User: The target is a bacterial DUF952 domain-containing protein.

Target sequence: MSTIYKICPASAWREAERQGAFRGSADDKLDGFIHFSTASQVAGTVAKHFAGQTGLFLIAVDAEALGPALKWERSRGGELFPHLYGELDTGAVTEILDLRARSDGSHDIPELAS

Starting minibinder: LAERLKGLSEEEQEKVRTEHQLERHKAELAEFKAEAEAAIKAGLVSEAERAKILAEGKRREDDIEDLKDLLKMFQ

Structure prediction before any mutation:
Amino acid sequence: MSTIYKICPASAWREAERQGAFRGSADDKLDGFIHFSTASQVAGTVAKHFAGQTGLFLIAVDAEALGPALKWERSRGGELFPHLYGELDTGAVTEILDLRARSDGSHDIPELAS
Amino acid sequence: LAERLKGLSEEEQEKVRTEHQLERHKAELAEFKAEAEAAIKAGLVSEAERAKILAEGKRREDDIEDLKDLLKMFQ
């Protein structure tokens, strides 16, 4: 099992649960795929894109459950990131974790599967 | 886009998808700038909103530069 993570507002995730699928953030829609992070990539993603934000979830997903629509593609620096070309079925979720903000705008990242 | 990917290797498909992503980002930035300019000209933008518009424009320009740099890795 290979676990990957989506960081999103809790409100966006609750809406996805009502619909049965998460269709992506505004940035995901602009890019044309849903952005995920591996356990080792979460801290960097949070620091770069979510500093100061509250009300965030980490959505754990089994990468093998996503099939061929999940592609590992290079970003700046050549590191591979998981990109889902399609919707995320809420039934593929294995765990939902709180991503708690600290008073300085950083986040308490829980222990993640790697 | 799907027709352009058929028959290509995985690396060639990744390059084509990245090129498509760059084109989308350029088009969206052009629209963003046009809408922001019109709103500013019409007097519809507060000083705080203007700062957010400038920051968002910069972020989108940086994303475009990142995509251009990424495409160099396929050459």

All structures and binding changes here are computed predictions, not measurements.

Binder Asp63, in helix 2, has no steady target contact. How does D63F alter recognition?

Reply: Predicted recognition worsens. The mutant cannot be placed reliably on the target, so contacts do not explain why.

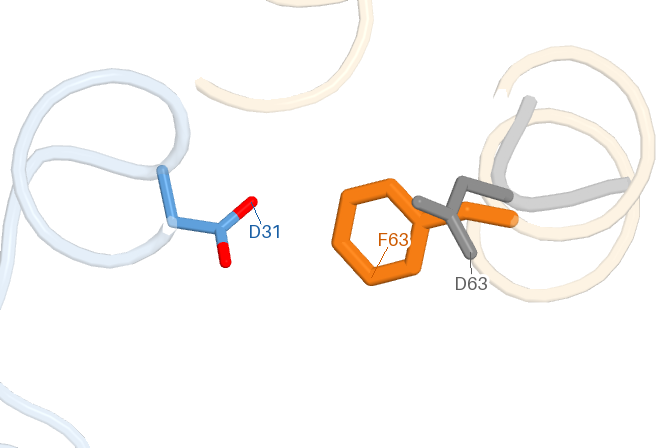
D63F overlaid on the baseline pose near target Asp31, with the old side chain gray, the new one orange and target residues blue. Dashes in these pictures mark polar contacts in a single prediction; the description keeps to bonds found in a majority of the models.

User: Binder Arg17, in helix 1, forms a salt bridge with target Glu73 and rests against Tyr85 and the like-charged Lys71. How would binding shift with R17Y?

Reply: It is predicted to weaken. The pose is uncertain, but a neutral tyrosine would forfeit the salt bridge.

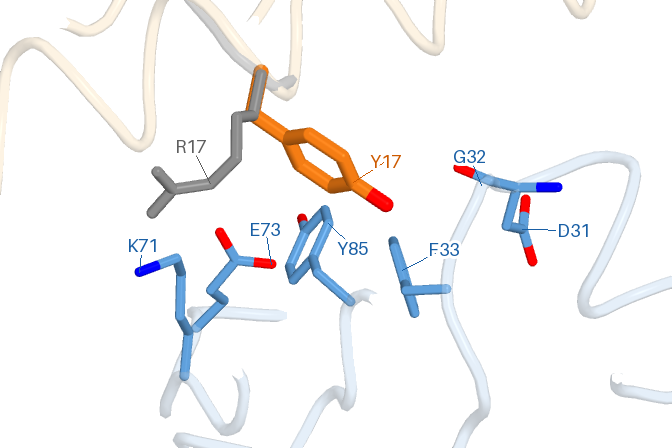
R17Y overlaid on the baseline pose near target Lys71, Glu73 and Tyr85.

User: Binder Glu14, in helix 1, touches target Glu73 and holds Arg74 through a salt bridge and a backbone hydrogen bond. Is binding diminished in E14H+R17N?

Reply: Yes, predicted binding is diminished, and no clear pose emerges. Losing two charge pairs is a plausible cause, though the replacements cannot be judged separately.

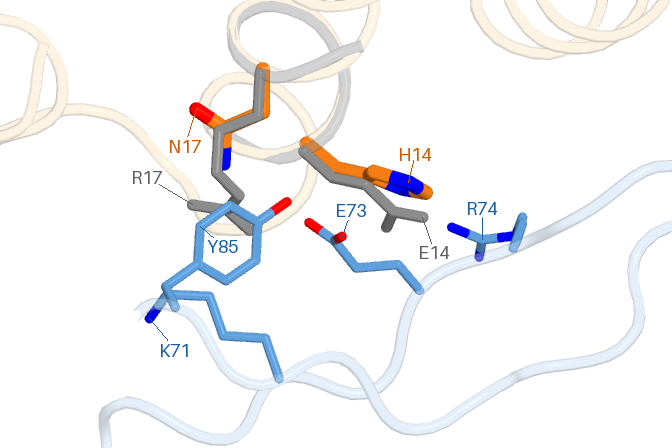
E14H+R17N overlaid on the baseline pose near target Lys71, Glu73, Arg74 and Tyr85.

User: Binder Glu28, in helix 1, touches target Leu30, while Leu70, in helix 2, lies against target strand residues Arg74 and Ser75. What does E28A+L70V do to recognition?

Reply: Predicted recognition improves greatly, making this the baseline, the best design so far. Both smaller residues keep their partners. Binder Arg24 now packs against target Leu30, and binder Met73 and Phe74 reach target Arg74, although binder Asp66 loses its salt bridge to target Arg76. Trimming may let the helices settle closer, and alanine may suit the nonpolar leucine better, but neither replacement can take sole credit.

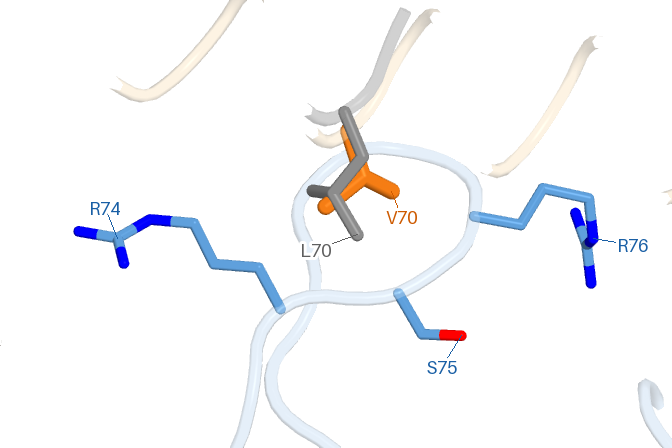
L70V beside target Arg74, Ser75 and Arg76.

User: Binder His25, in helix 1, touches target Leu30 and hydrogen-bonds to Asp31, while binder Val70 meets the target strand. How would binding respond to H25T+V70I?

Reply: It is expected to weaken sharply, with no dependable pose. Threonine may fall short of Asp31, isoleucine may crowd the strand, or both.

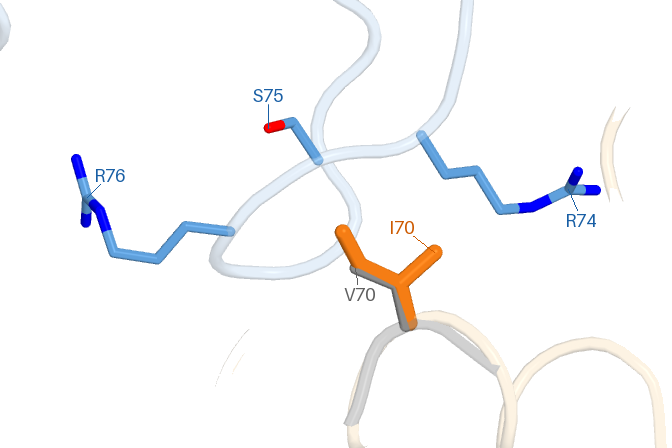
V70I overlaid on the baseline pose near target Arg74, Ser75 and Arg76.

User: Does V70H alone, at that contact with target Arg74 and Ser75, diminish binding?

Reply: Yes, predicted binding drops steeply. The new contacts are unresolved, but a larger, polar ring probably fits poorly where compact valine sits.

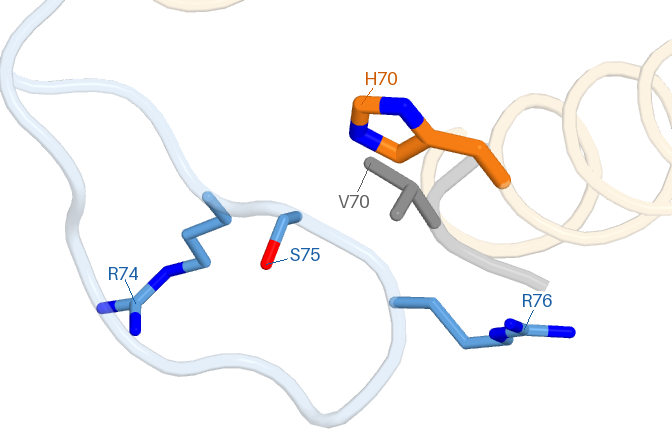
V70H beside target Arg74, Ser75 and Arg76.

User: How does recognition change with R17Q, which replaces the binder's partner for target Lys71, Glu73 and Tyr85?

Reply: Modelled recognition becomes much worse. Gln17 only grazes Tyr85, and the salt bridge is gone. Binder Met73 and Phe74 also leave target Arg74, and binder Asp63 approaches the like-charged target Asp27. Pairing with Glu73 seems to matter more than relieving repulsion from Lys71.

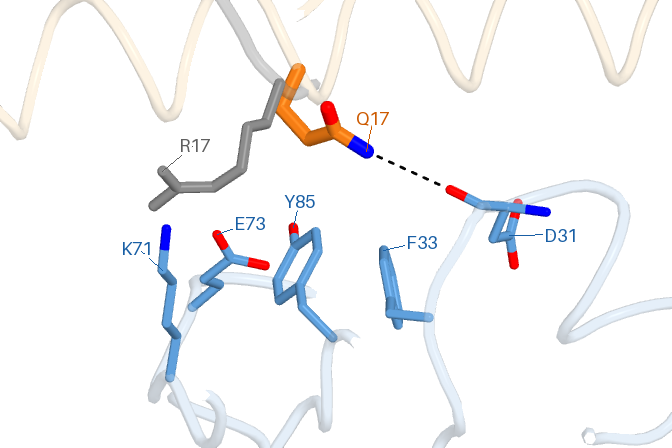
R17Q beside target Lys71, Glu73 and Tyr85.

User: Binder Glu14 and Val70 both contact target Arg74. How would binding shift with E14K+V70A?

Reply: It is predicted to weaken greatly, and the binder's placement is uncertain. Lysine could repel Arg74, while alanine may be too small to pack against the strand.

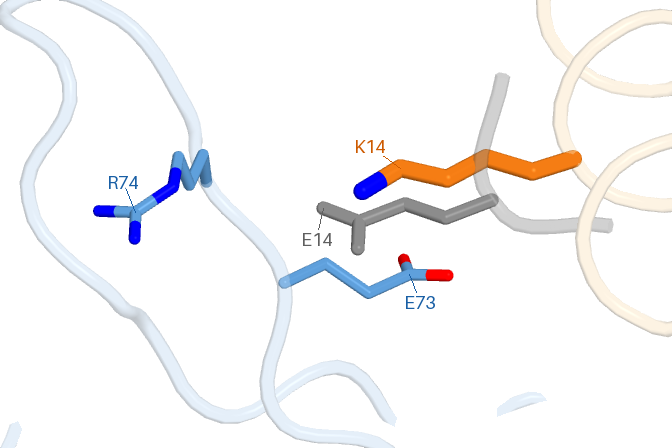
E14K beside target Glu73 and Arg74.

User: Binder Glu14 pairs with target Arg74, and binder Ala28 touches target Leu30. Is binding diminished in E14N+A28I?

Reply: Yes, the predicted loss is large. Asn14 still touches target Glu73 and hydrogen-bonds to the Arg74 backbone, and Ile28 still meets Leu30. The missing salt bridge is a likely cause, although added bulk at position 28 could contribute.

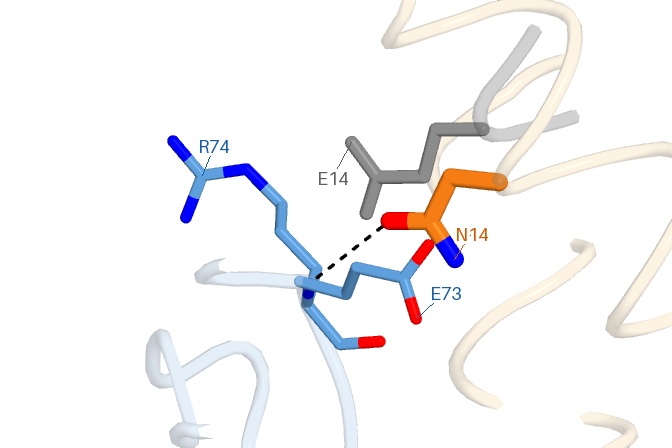
E14N beside target Glu73 and Arg74.

User: How does R17K alter recognition where the binder's arginine meets target Lys71, Glu73 and Tyr85?

Reply: Computed recognition worsens. Lys17 keeps the Glu73 salt bridge but loses the packing against Lys71 and Tyr85. Binder Phe74 also leaves target Arg74, and binder Asp63 nears target Asp27. Charge alone appears insufficient, with arginine's broad, flat tip probably supplying useful packing.

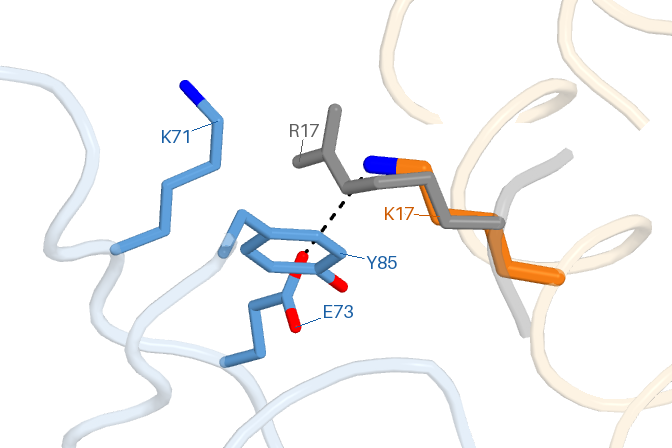
R17K beside target Lys71, Glu73 and Tyr85.

User: Binder Asp63 still lacks a steady partner in the E28A+L70V baseline. How would binding shift with D63F here?

Reply: It is predicted to strengthen greatly, and this mutant becomes the baseline. Phe63 packs against target helix residue His49, which binder Arg59 now also touches and hydrogen-bonds to. Binder Arg17 gains a hydrogen bond to target Tyr85, while binder Met73 loses contact with target Arg74.

The same replacement fares worse in the starting design, so its value depends on the background. Perhaps E28A+L70V seats the binder where the ring can reach His49.

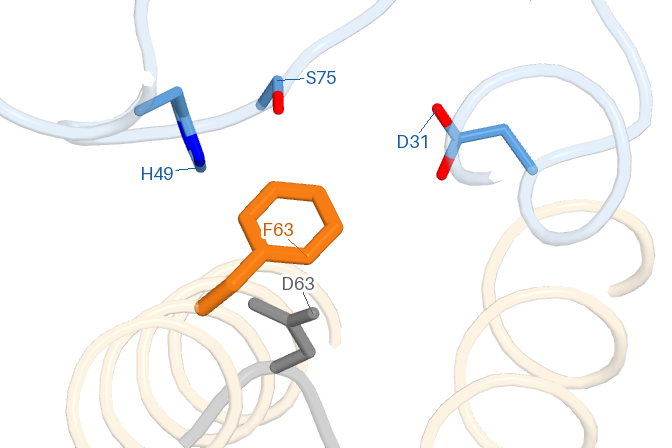
D63F beside target Asp31, His49 and Ser75.

User: Binder Arg17 now bonds to target Glu73 and Tyr85, and binder His25 to target Asp31. Does R17Y+H25F diminish binding?

Reply: Yes, severely, according to the prediction. There is no trustworthy pose, but tyrosine cannot supply the salt bridge, nor phenylalanine the hydrogen bond, and either loss could matter.

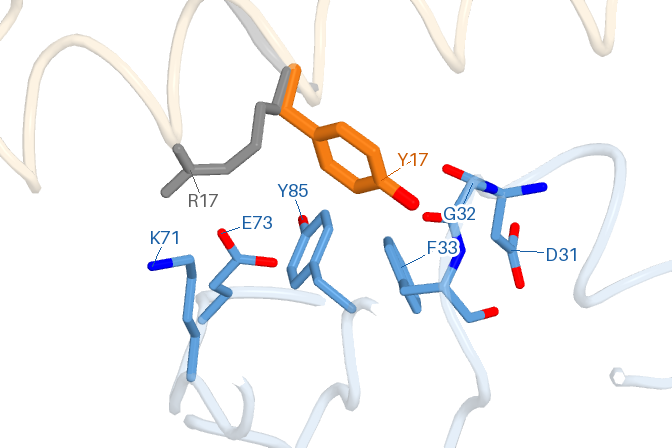
R17Y overlaid on the baseline pose near target Phe33, Lys71, Glu73 and Tyr85.

User: Target Arg74 pairs with binder Glu14 and touches binder Phe74, near the end of helix 2. How does E14Q+F74Q affect recognition?

Reply: Predicted recognition worsens greatly. Gln14 merely brushes target Glu73, and Gln74 finds no lasting partner. Binder Arg59 and Phe63 both lose target His49. New contacts from binder Asp66 and Asp69 to target Arg76, and from binder His25 to target Asp31, apparently fail to compensate. Releasing Arg74 may let helix 2 shift, though the replacements' separate roles are unknown.

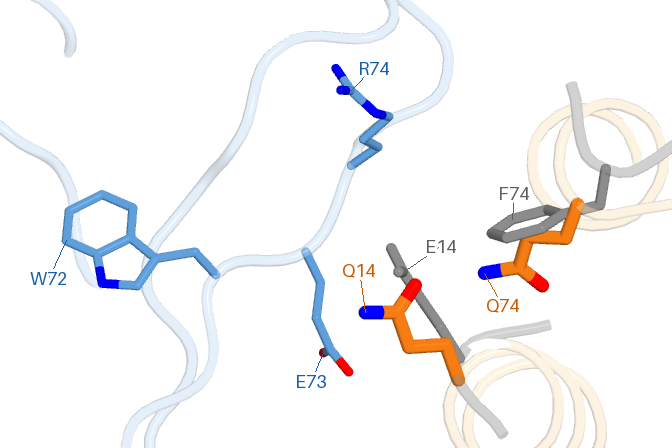
E14Q+F74Q beside target Trp72, Glu73 and Arg74.

User: Binder Gln21, in helix 1, hydrogen-bonds to target Asp31 and lies against both it and loop residue Phe33. What would Q21N do to binding?

Reply: Binding is expected to weaken sharply. Asn21 still touches Asp31 but bonds to its backbone and misses Phe33. Binder His25 and Phe63 gain packing around Asp31, while binder Arg17, Arg24 and Asp66 lose contacts with target Lys71, Lys29 and Arg76, respectively. Glutamine's extra carbon probably provides the reach this site needs.

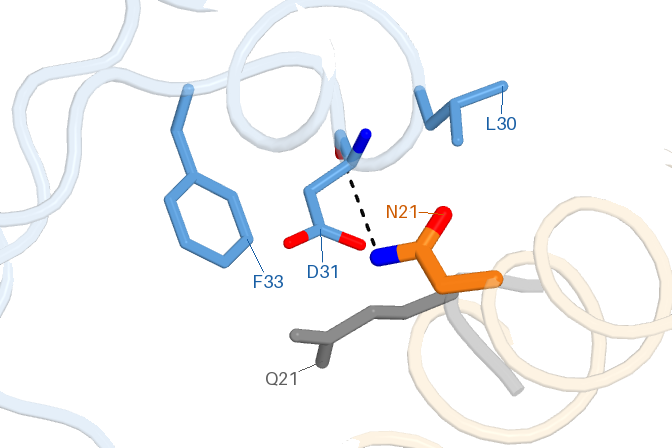
Q21N beside target Leu30, Asp31 and Phe33.

User: Binder His25 contacts target Leu30 and Asp31, and binder Met73, in helix 2, touches target Gly78. Is binding diminished in H25R+M73I?

Reply: No, predicted binding is enhanced, and both replacements join the baseline. Arg25 keeps the Leu30 contact and forms salt bridges with target Asp27 and Asp31. Ile73 rests against target Arg74 instead of Gly78, while binder Arg24 loses its hydrogen bond to the target Lys29 backbone. A long, positive side chain plausibly suits the two acids, but isoleucine may share the credit.

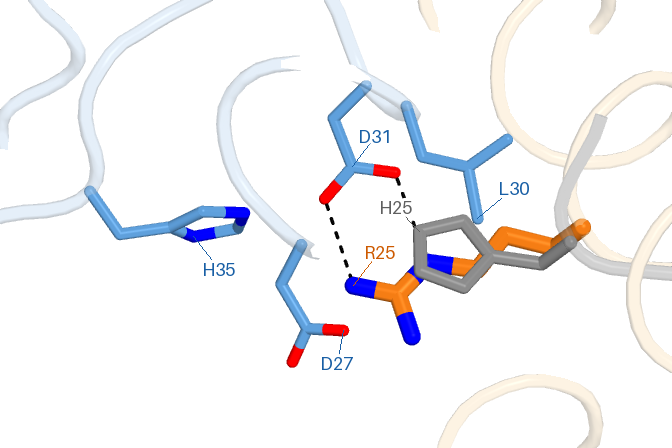
H25R beside target Asp27, Leu30, Asp31 and His35.

User: How does R17W alter recognition at the binder's contact with target Lys71, Glu73 and Tyr85?

Reply: Modelled recognition is far poorer, with no settled pose. Tryptophan is flat but bulky and uncharged, so it probably cannot reproduce arginine's interactions.

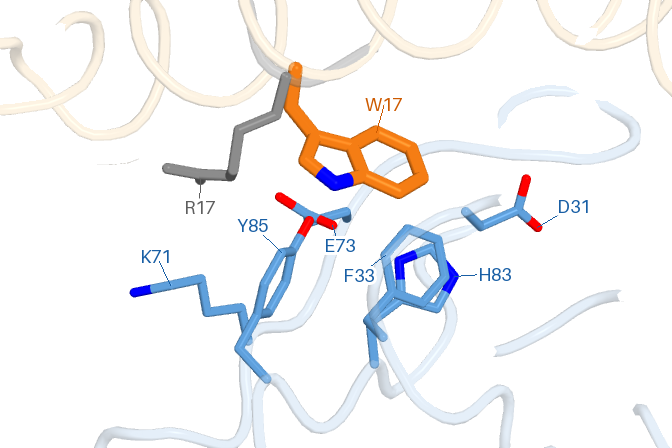
R17W overlaid on the baseline pose near target Lys71, Glu73, His83 and Tyr85.

User: Which design ranks highest, and what does this target want from a binder?

Reply: The best carries H25R+E28A+D63F+L70V+M73I. It is predicted to bind far better than the start, with a confidently modelled interface.

Final sequence: LAERLKGLSEEEQEKVRTEHQLERRKAALAEFKAEAEAAIKAGLVSEAERAKILAEGKRREDFIEDLKDVLKIFQ

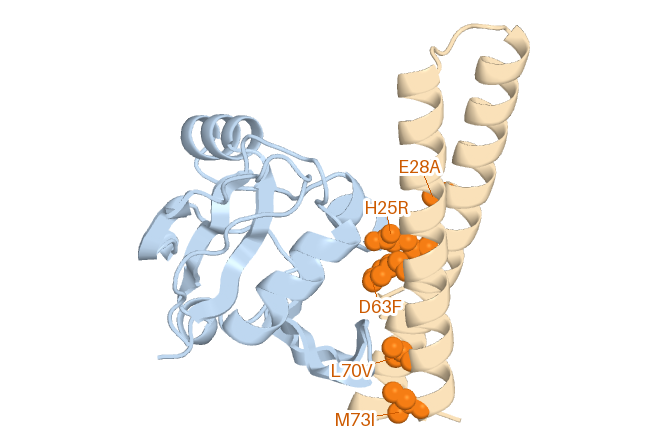
The whole final complex, with the target pale blue, the binder pale orange and side chains that differ from the start as orange spheres.

On binder helix 1, the predictions favor matched charges and sufficient reach: Glu14 for target Arg74, Arg17 for target Glu73 and Tyr85, Gln21 for target Asp31 and Phe33, and Arg25 for target Asp27 and Asp31. Binder Arg24 and a small Ala28 cover target Leu30.

On helix 2, they favor an aromatic Phe63 against target His49, with binder Arg59 linking that histidine and target Asp27. Branched, nonpolar Val70 and Ile73 lie on the target strand around Arg74, and binder Asp66 touches target Arg76. The preferences at binder positions 14, 25, 28 and 73 are less certain because they rest on paired replacements.

The predictions disfavor removing the binder's negative charge at 14, replacing Arg17 even with lysine, shortening Gln21, or putting a large polar ring at 70. They also argue against judging a replacement in just one background, since Phe63 helps here only once Ala28 and Val70 are in place.